Researcher: The target is an SDR family oxidoreductase from Actinomycetes: MKIAVIGGTGLIGSRVVEILNARGHEAVPHSTSTGVDLLSGRGLPEALAGADVVVNLTKPRTFDDASPAFFRKTRSTQFFEFIGTVLSWTSDEHTVRLPATLMQPIAADEVARAVADVSGGAPLRGTLDIAGPEVLALDELGRITLAARGDHRTVVTDDSAGMYAAASGRALVAKDGAVIAGTTYREWLAR

The starting design is this 63-residue minibinder: MTEKERKKVIREMLKEVEKKEKENKKEGENLEKMAEKMNIKLIEYPPIMSVLEIARKWLIKLL

Co-folded model of the target and the binder:
């Protein structure tokens, strides 16, 4: 199939393009750097010309459940690759302050494989959710991260610390029926 | 920084979040309309909760 990948030069998109091409598709990456501007529409007709599928990886949006069947949604939990950045927002020389906010983080590579499967696979109705194998509190994820890095700072649980303190309950945890990826955070860090 | 200056910064950040949300919505609509017009299957990848939604809730709490 011919597949246009919008955001195909980023973390997820470059891997999606690689996987699809290795599977015998014609996957073509597009981004602002290749002349595609979704806001103005500039370059968009050219990018989509002759495509069977378009994959949008650039930005989150909300869809009405009444969307036509030829639209598909893939949703994921937060990436392992992002956790270190989150720790940096609320850290100082000796401590990292983190809420006990529940997360279900996932390797970006496993998201890319799921997106590639959906892009080349059977039609889906509605949304495909994918999540990592473990529900972990963010303070716990911080302790795991610091230990793996040999970082001697102390994680202090603080339910007011930083942006993720504003996410409540299971808002960042996948609902029942999500496809569960196999790589744990500890296994990913060991790589 | 004064309380007045702090709140002004937070309100400016909220305006930027709102601007980005409107742009993301328009961009998604443009792609969706073009894919529908060209009869192309569209796959979208949003997170379960967007970073912009979390950021907005957080900034409101700081006011």

Where does it sit?

Modeller: Its first helix lies against the target's Leu38, Leu39, Leu44 and Leu48. Its strand runs between target strands, hydrogen bonding to the backbone of Val54 and Asn56 on one side and Arg72 and Thr74 on the other. Its second helix rests on the target's Met163 and Tyr164. All structures and outcomes here are computed, and none is confirmed by experiment.

Researcher: What do G28W and E32V do together in the first helix?

Modeller: Predicted binding is unchanged, so the starting design remains the incumbent, the best so far. Trp28 packs on the target's Arg61, replacing glycine's backbone hydrogen bond. Val32 loses glutamate's salt bridge to that arginine and its contact with the target's Phe71. Gains and losses may cancel.

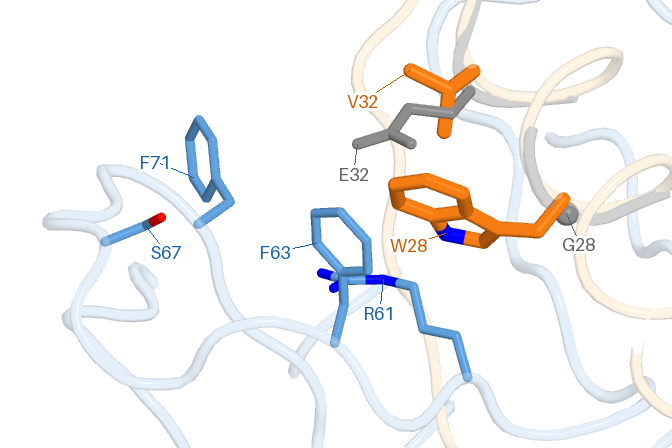
G28W and E32V near the target's Arg61 and Phe71, with old side chains gray, new ones orange and target residues blue. These views use one predicted model apiece and draw its polar contacts as dashes; a bond that most other predictions lack is treated as absent in the text.

Researcher: And V51I, in the second helix?

Modeller: The modelled interface holds level, and Val51 stays. Both side chains pack on the target's Met163, so the extra carbon finds no new partner.

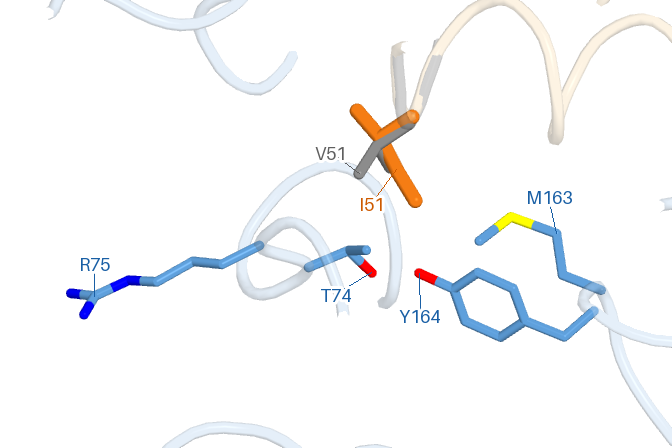
V51I beside the target's Met163 and Tyr164.

Researcher: What about E27M, in the first helix?

Modeller: It is expected to bind about as well, and is not kept. Methionine retains the packing on the target's Leu38 and Leu39. It removes a negative charge near the target's Asp37 but also a salt bridge to Lys59, plausibly an even trade.

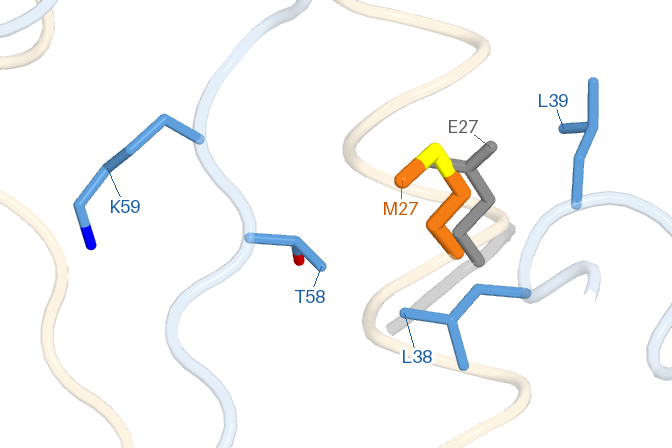
E27M with the target's Leu38, Leu39 and Lys59.

Researcher: How does I40L fare, in the loop before the strand?

Modeller: Predicted binding barely moves, and the incumbent stands. Isoleucine touches the target's Leu48, Ala51, Val53 and Val54, while leucine keeps only Leu48 and Val54. This greasy patch seems to tolerate either shape.

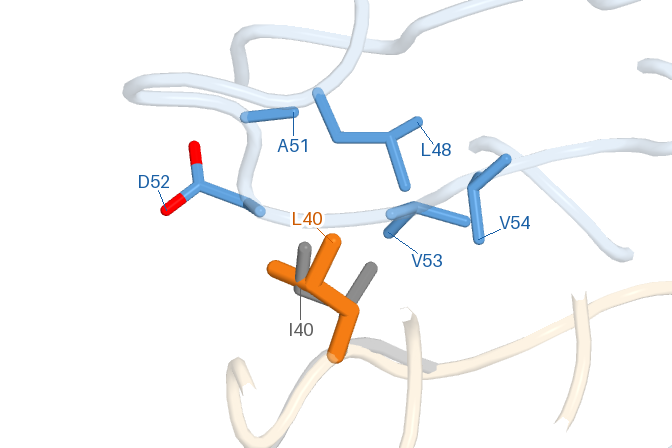
I40L among the target's Leu48, Ala51, Val53 and Val54.

Researcher: What if E44A in the strand accompanies A55I in the second helix?

Modeller: The modelled interface is no better or worse, so neither is retained. Ala44 loses contact with the target's Arg61 but keeps the backbone bonds to Arg72 and Thr74, which need no long side chain. Ile55 packs on the target's Met163, which alanine only grazes.

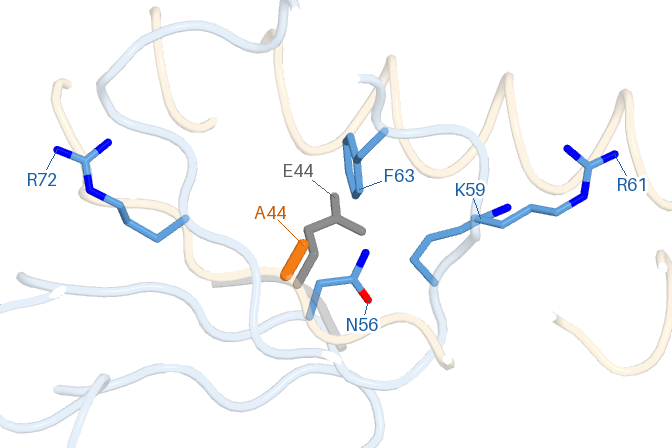
E44A near the target's Arg61, Phe63 and Arg72.

Researcher: Does K26R in the first helix matter?

Modeller: It leaves predicted binding where it is, and Lys26 stays. Both long, positively charged side chains lie against the target's Leu39.

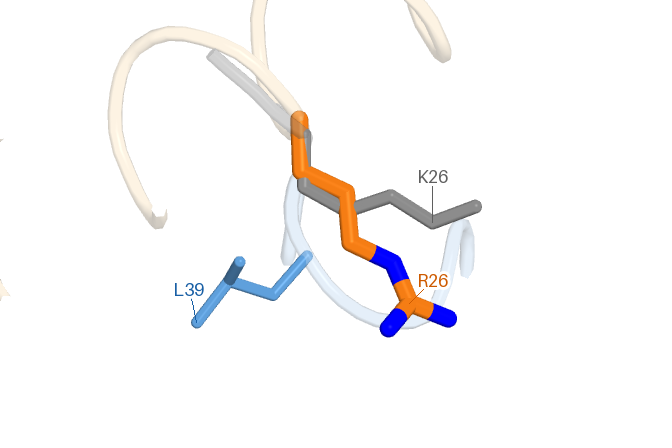
K26R against the target's Leu39.

Researcher: What happens with P46V, in the strand?

Modeller: It is predicted to boost binding, and this mutant becomes the incumbent. Proline packs on the target's Pro60 and Arg75. Valine packs on Phe63 and Arg75 and adds backbone hydrogen bonds with Thr74 and Ser76. Proline lacks an amide hydrogen to donate, whereas valine has one and suits strands, so better strand pairing is the likely reason.

The following binder loop also adjusts. Ile48 gains the target's Thr77 and Leu172, and Met49 forms a backbone hydrogen bond to Gln78. Elsewhere, the binder's Glu27 loses its salt bridge.

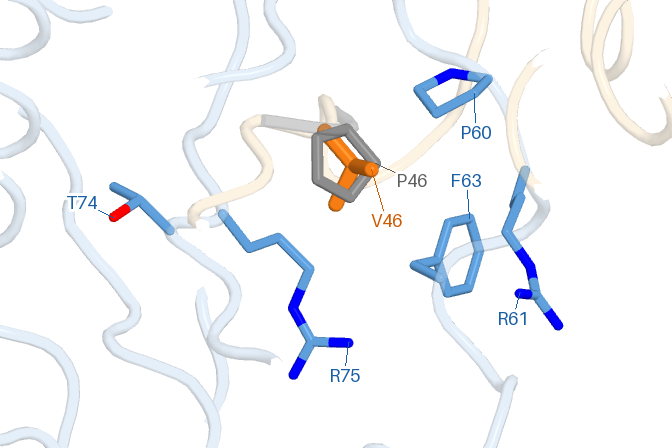
P46V with the target's Pro60, Phe63, Thr74 and Arg75.

Researcher: On that background, what about E18L with E27M, both in the first helix?

Modeller: The modelled interface improves, and both substitutions join P46V in the incumbent. Met27 packs on the target's Leu38 and Leu39, as glutamate does, and also reaches Lys59. An uncharged side chain may suit those leucines better now that there is no salt bridge to sacrifice. Position 18 has no steady target contact with either residue, though leucine could favor the helix. E27M alone makes no predicted difference on the earlier background, so neither substitution can take sole credit.

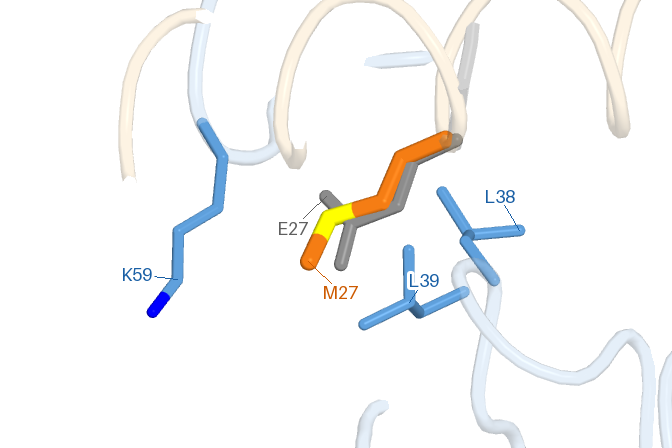
E27M against the target's Leu38, Leu39 and Lys59.

Researcher: How does V51I behave in this incumbent?

Modeller: Again it has no appreciable effect on predicted binding, and is dropped. Isoleucine now reaches beyond the target's Met163 to Phe82, Trp89 and Tyr164. The contacts do not explain why this broader packing brings nothing.

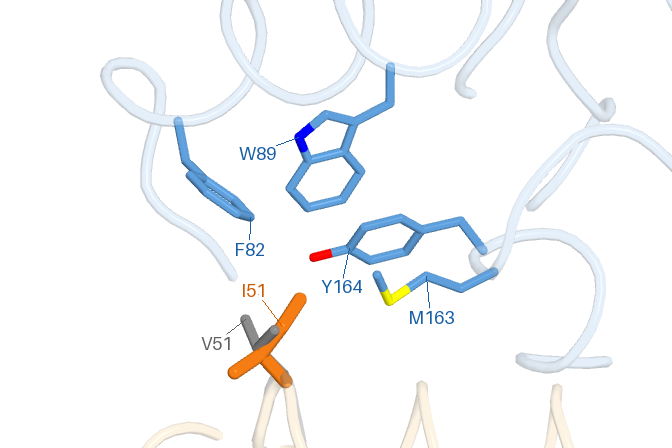
V51I among the target's Phe82, Trp89, Met163 and Tyr164.

Researcher: And E29V, in the first helix?

Modeller: This mutant is expected to be an equivalent binder, so Glu29 remains. Either residue only brushes the target's Arg61, which probably leaves the charge little to do.

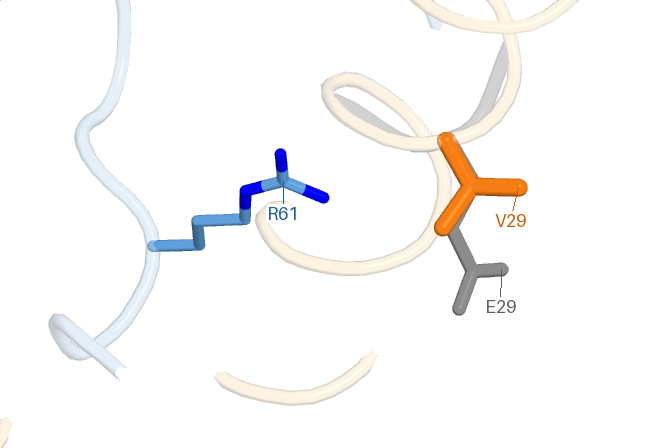
E29V near the target's Arg61.

Researcher: What about I40E and I48L, in the loops flanking the strand?

Modeller: The modelled interface deteriorates sharply, and both are discarded. Glu40 keeps the target's Ala51 and Val54 but loses Leu48 and Val53, and the binder's Lys41 loses its backbone bond with the target's Asp52. Leu48 of the binder keeps its backbone bond with the target's Ser76, but trades packing on Ser76 and Thr77 for Val173.

A carboxylate is costly to bury on a hydrophobic patch, which would fit leucine being tolerated at position 40. That is an inference, since neither substitution is tested alone.

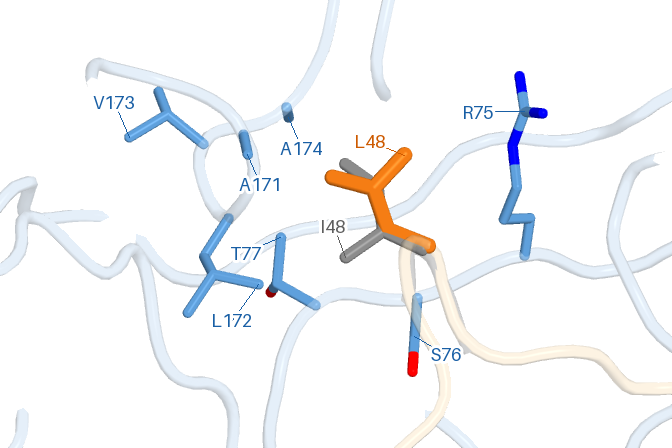
I48L with the target's Arg75, Ser76, Thr77, Leu172 and Val173.

Researcher: What does Y45L do, within the strand?

Modeller: Predicted binding holds steady, and Tyr45 stays. Tyrosine hydrogen bonds to the target's Ser76 and packs on Phe79 and Val111. Leucine loses that bond and Phe79, keeps Val111, and gains Ile12, Leu57, Thr74 and Val115. Both keep the backbone bond with Asn56. The new hydrophobic packing may compensate for the lost polar contact.

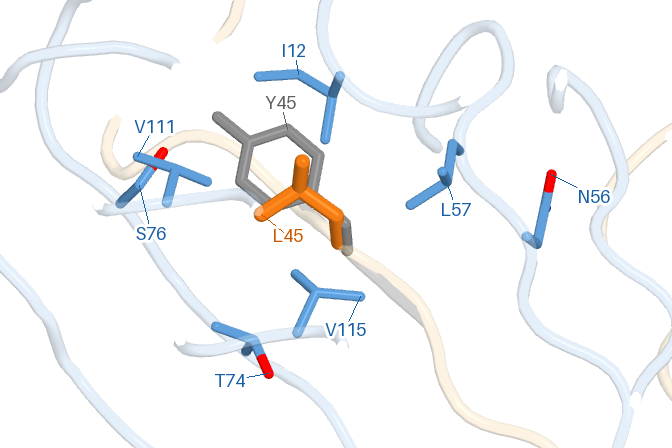
Y45L among the target's Ile12, Leu57, Ser76, Val111 and Val115.

Researcher: And L31V, in the first helix?

Modeller: The mutant is expected to bind much like the incumbent, which stands. The shorter valine keeps the target's Ile6, Leu38 and Asn56 but no longer reaches Leu44 or Val54. The pocket apparently need not be completely filled.

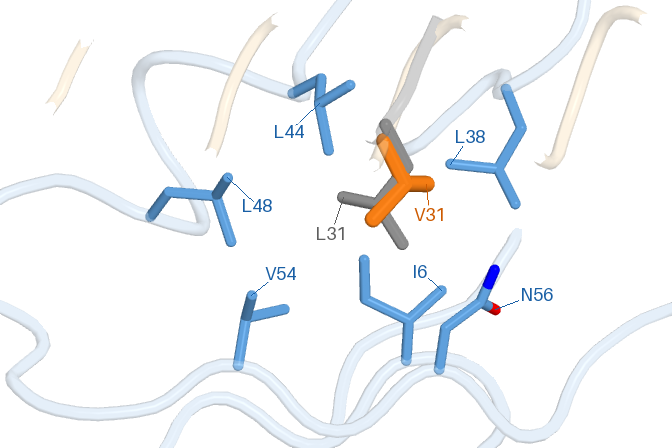
L31V with the target's Ile6, Leu38, Leu44, Val54 and Asn56.

Researcher: How about I54L, in the second helix?

Modeller: It neither boosts nor diminishes predicted binding, so Ile54 remains. Leucine preserves the packing on the target's Met163 and Tyr164 and adds Ala167, a modest change between similar side chains.

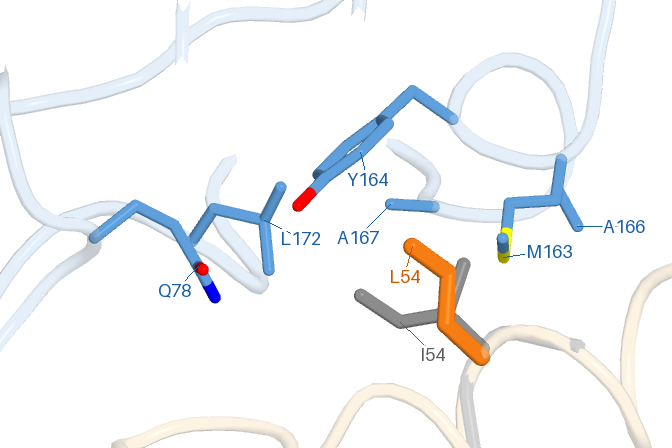
I54L beside the target's Met163, Tyr164 and Ala167.

Researcher: What comes of M34I, in the first helix?

Modeller: The modelled interface is about as good, and Met34 stays. Isoleucine still covers the target's Leu44 and Pro45 but falls short of Leu48, a reach that seems dispensable.

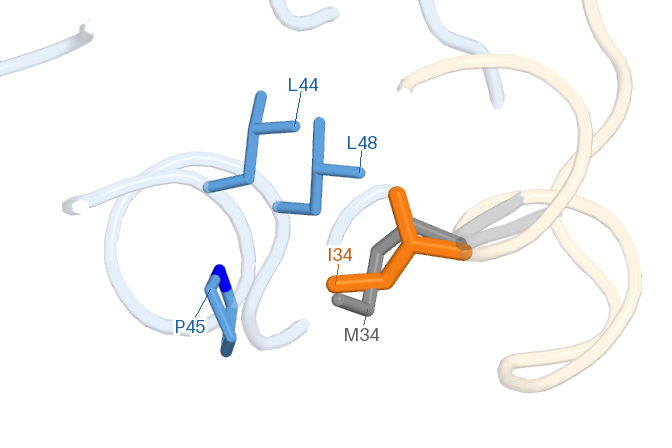
M34I with the target's Leu44, Pro45 and Leu48.

Researcher: And M27W with I54V, one in each helix?

Modeller: No real change in binding is predicted, and neither is carried forward. Trp27 keeps the target's Leu38 but exchanges Leu39 and Lys59 for Ile6 and Leu44. Meanwhile the binder's Asn30 and Leu31 lose their contacts with Leu38, perhaps offsetting the ring's new packing. Val54 of the binder touches the target's Met163 and Tyr164, just as isoleucine does.

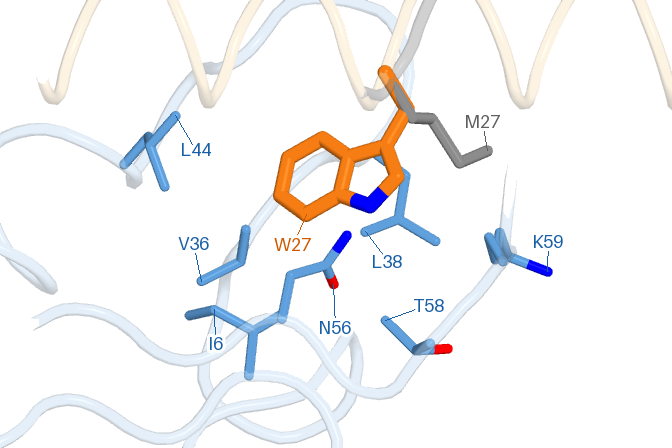
M27W among the target's Ile6, Leu38, Leu44 and Lys59.

Researcher: Which design is best overall?

Modeller: The one carrying E18L, E27M and P46V. It is expected to be a much stronger binder than the starting design, and its interface is confidently predicted. Its sequence is: MTEKERKKVIREMLKEVLKKEKENKKMGENLEKMAEKMNIKLIEYVPIMSVLEIARKWLIKLL

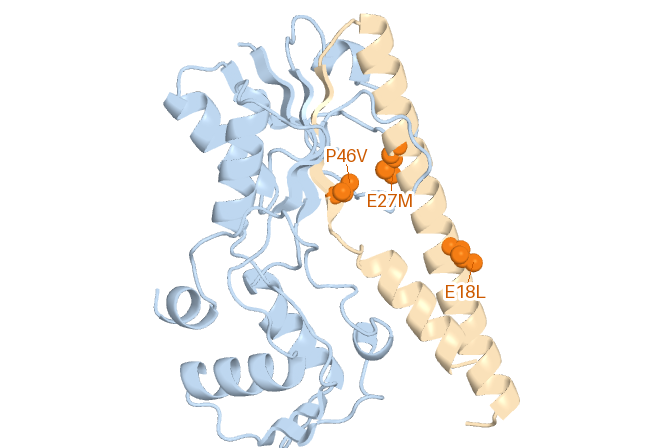
The final complex, with the target pale blue, the binder pale orange and the side chains at E18L, E27M and P46V as orange spheres.

Researcher: What does this target want from a binder?

Modeller: The predictions favor a strand, binder positions 41 to 46, whose backbone pairs with the target on both sides. At 46 they prefer valine, with its free amide hydrogen, to proline. Position 45 takes tyrosine or leucine against the target's Val111.

They also favor hydrophobic side chains at binder positions 27, 31, 34 and 40, covering the target's Leu38, Leu39, Leu44 and Leu48, with some freedom of size and shape. Met27 is favored alongside Leu18. Binder positions 51 and 54 accept various aliphatic residues against the target's Met163, and extra contacts there bring no predicted gain.

The clearest thing to avoid is glutamate at 40 combined with leucine at 48. The predictions favor keeping isoleucine at both ends of the strand, and especially, by inference, keeping charge off the hydrophobic patch under position 40.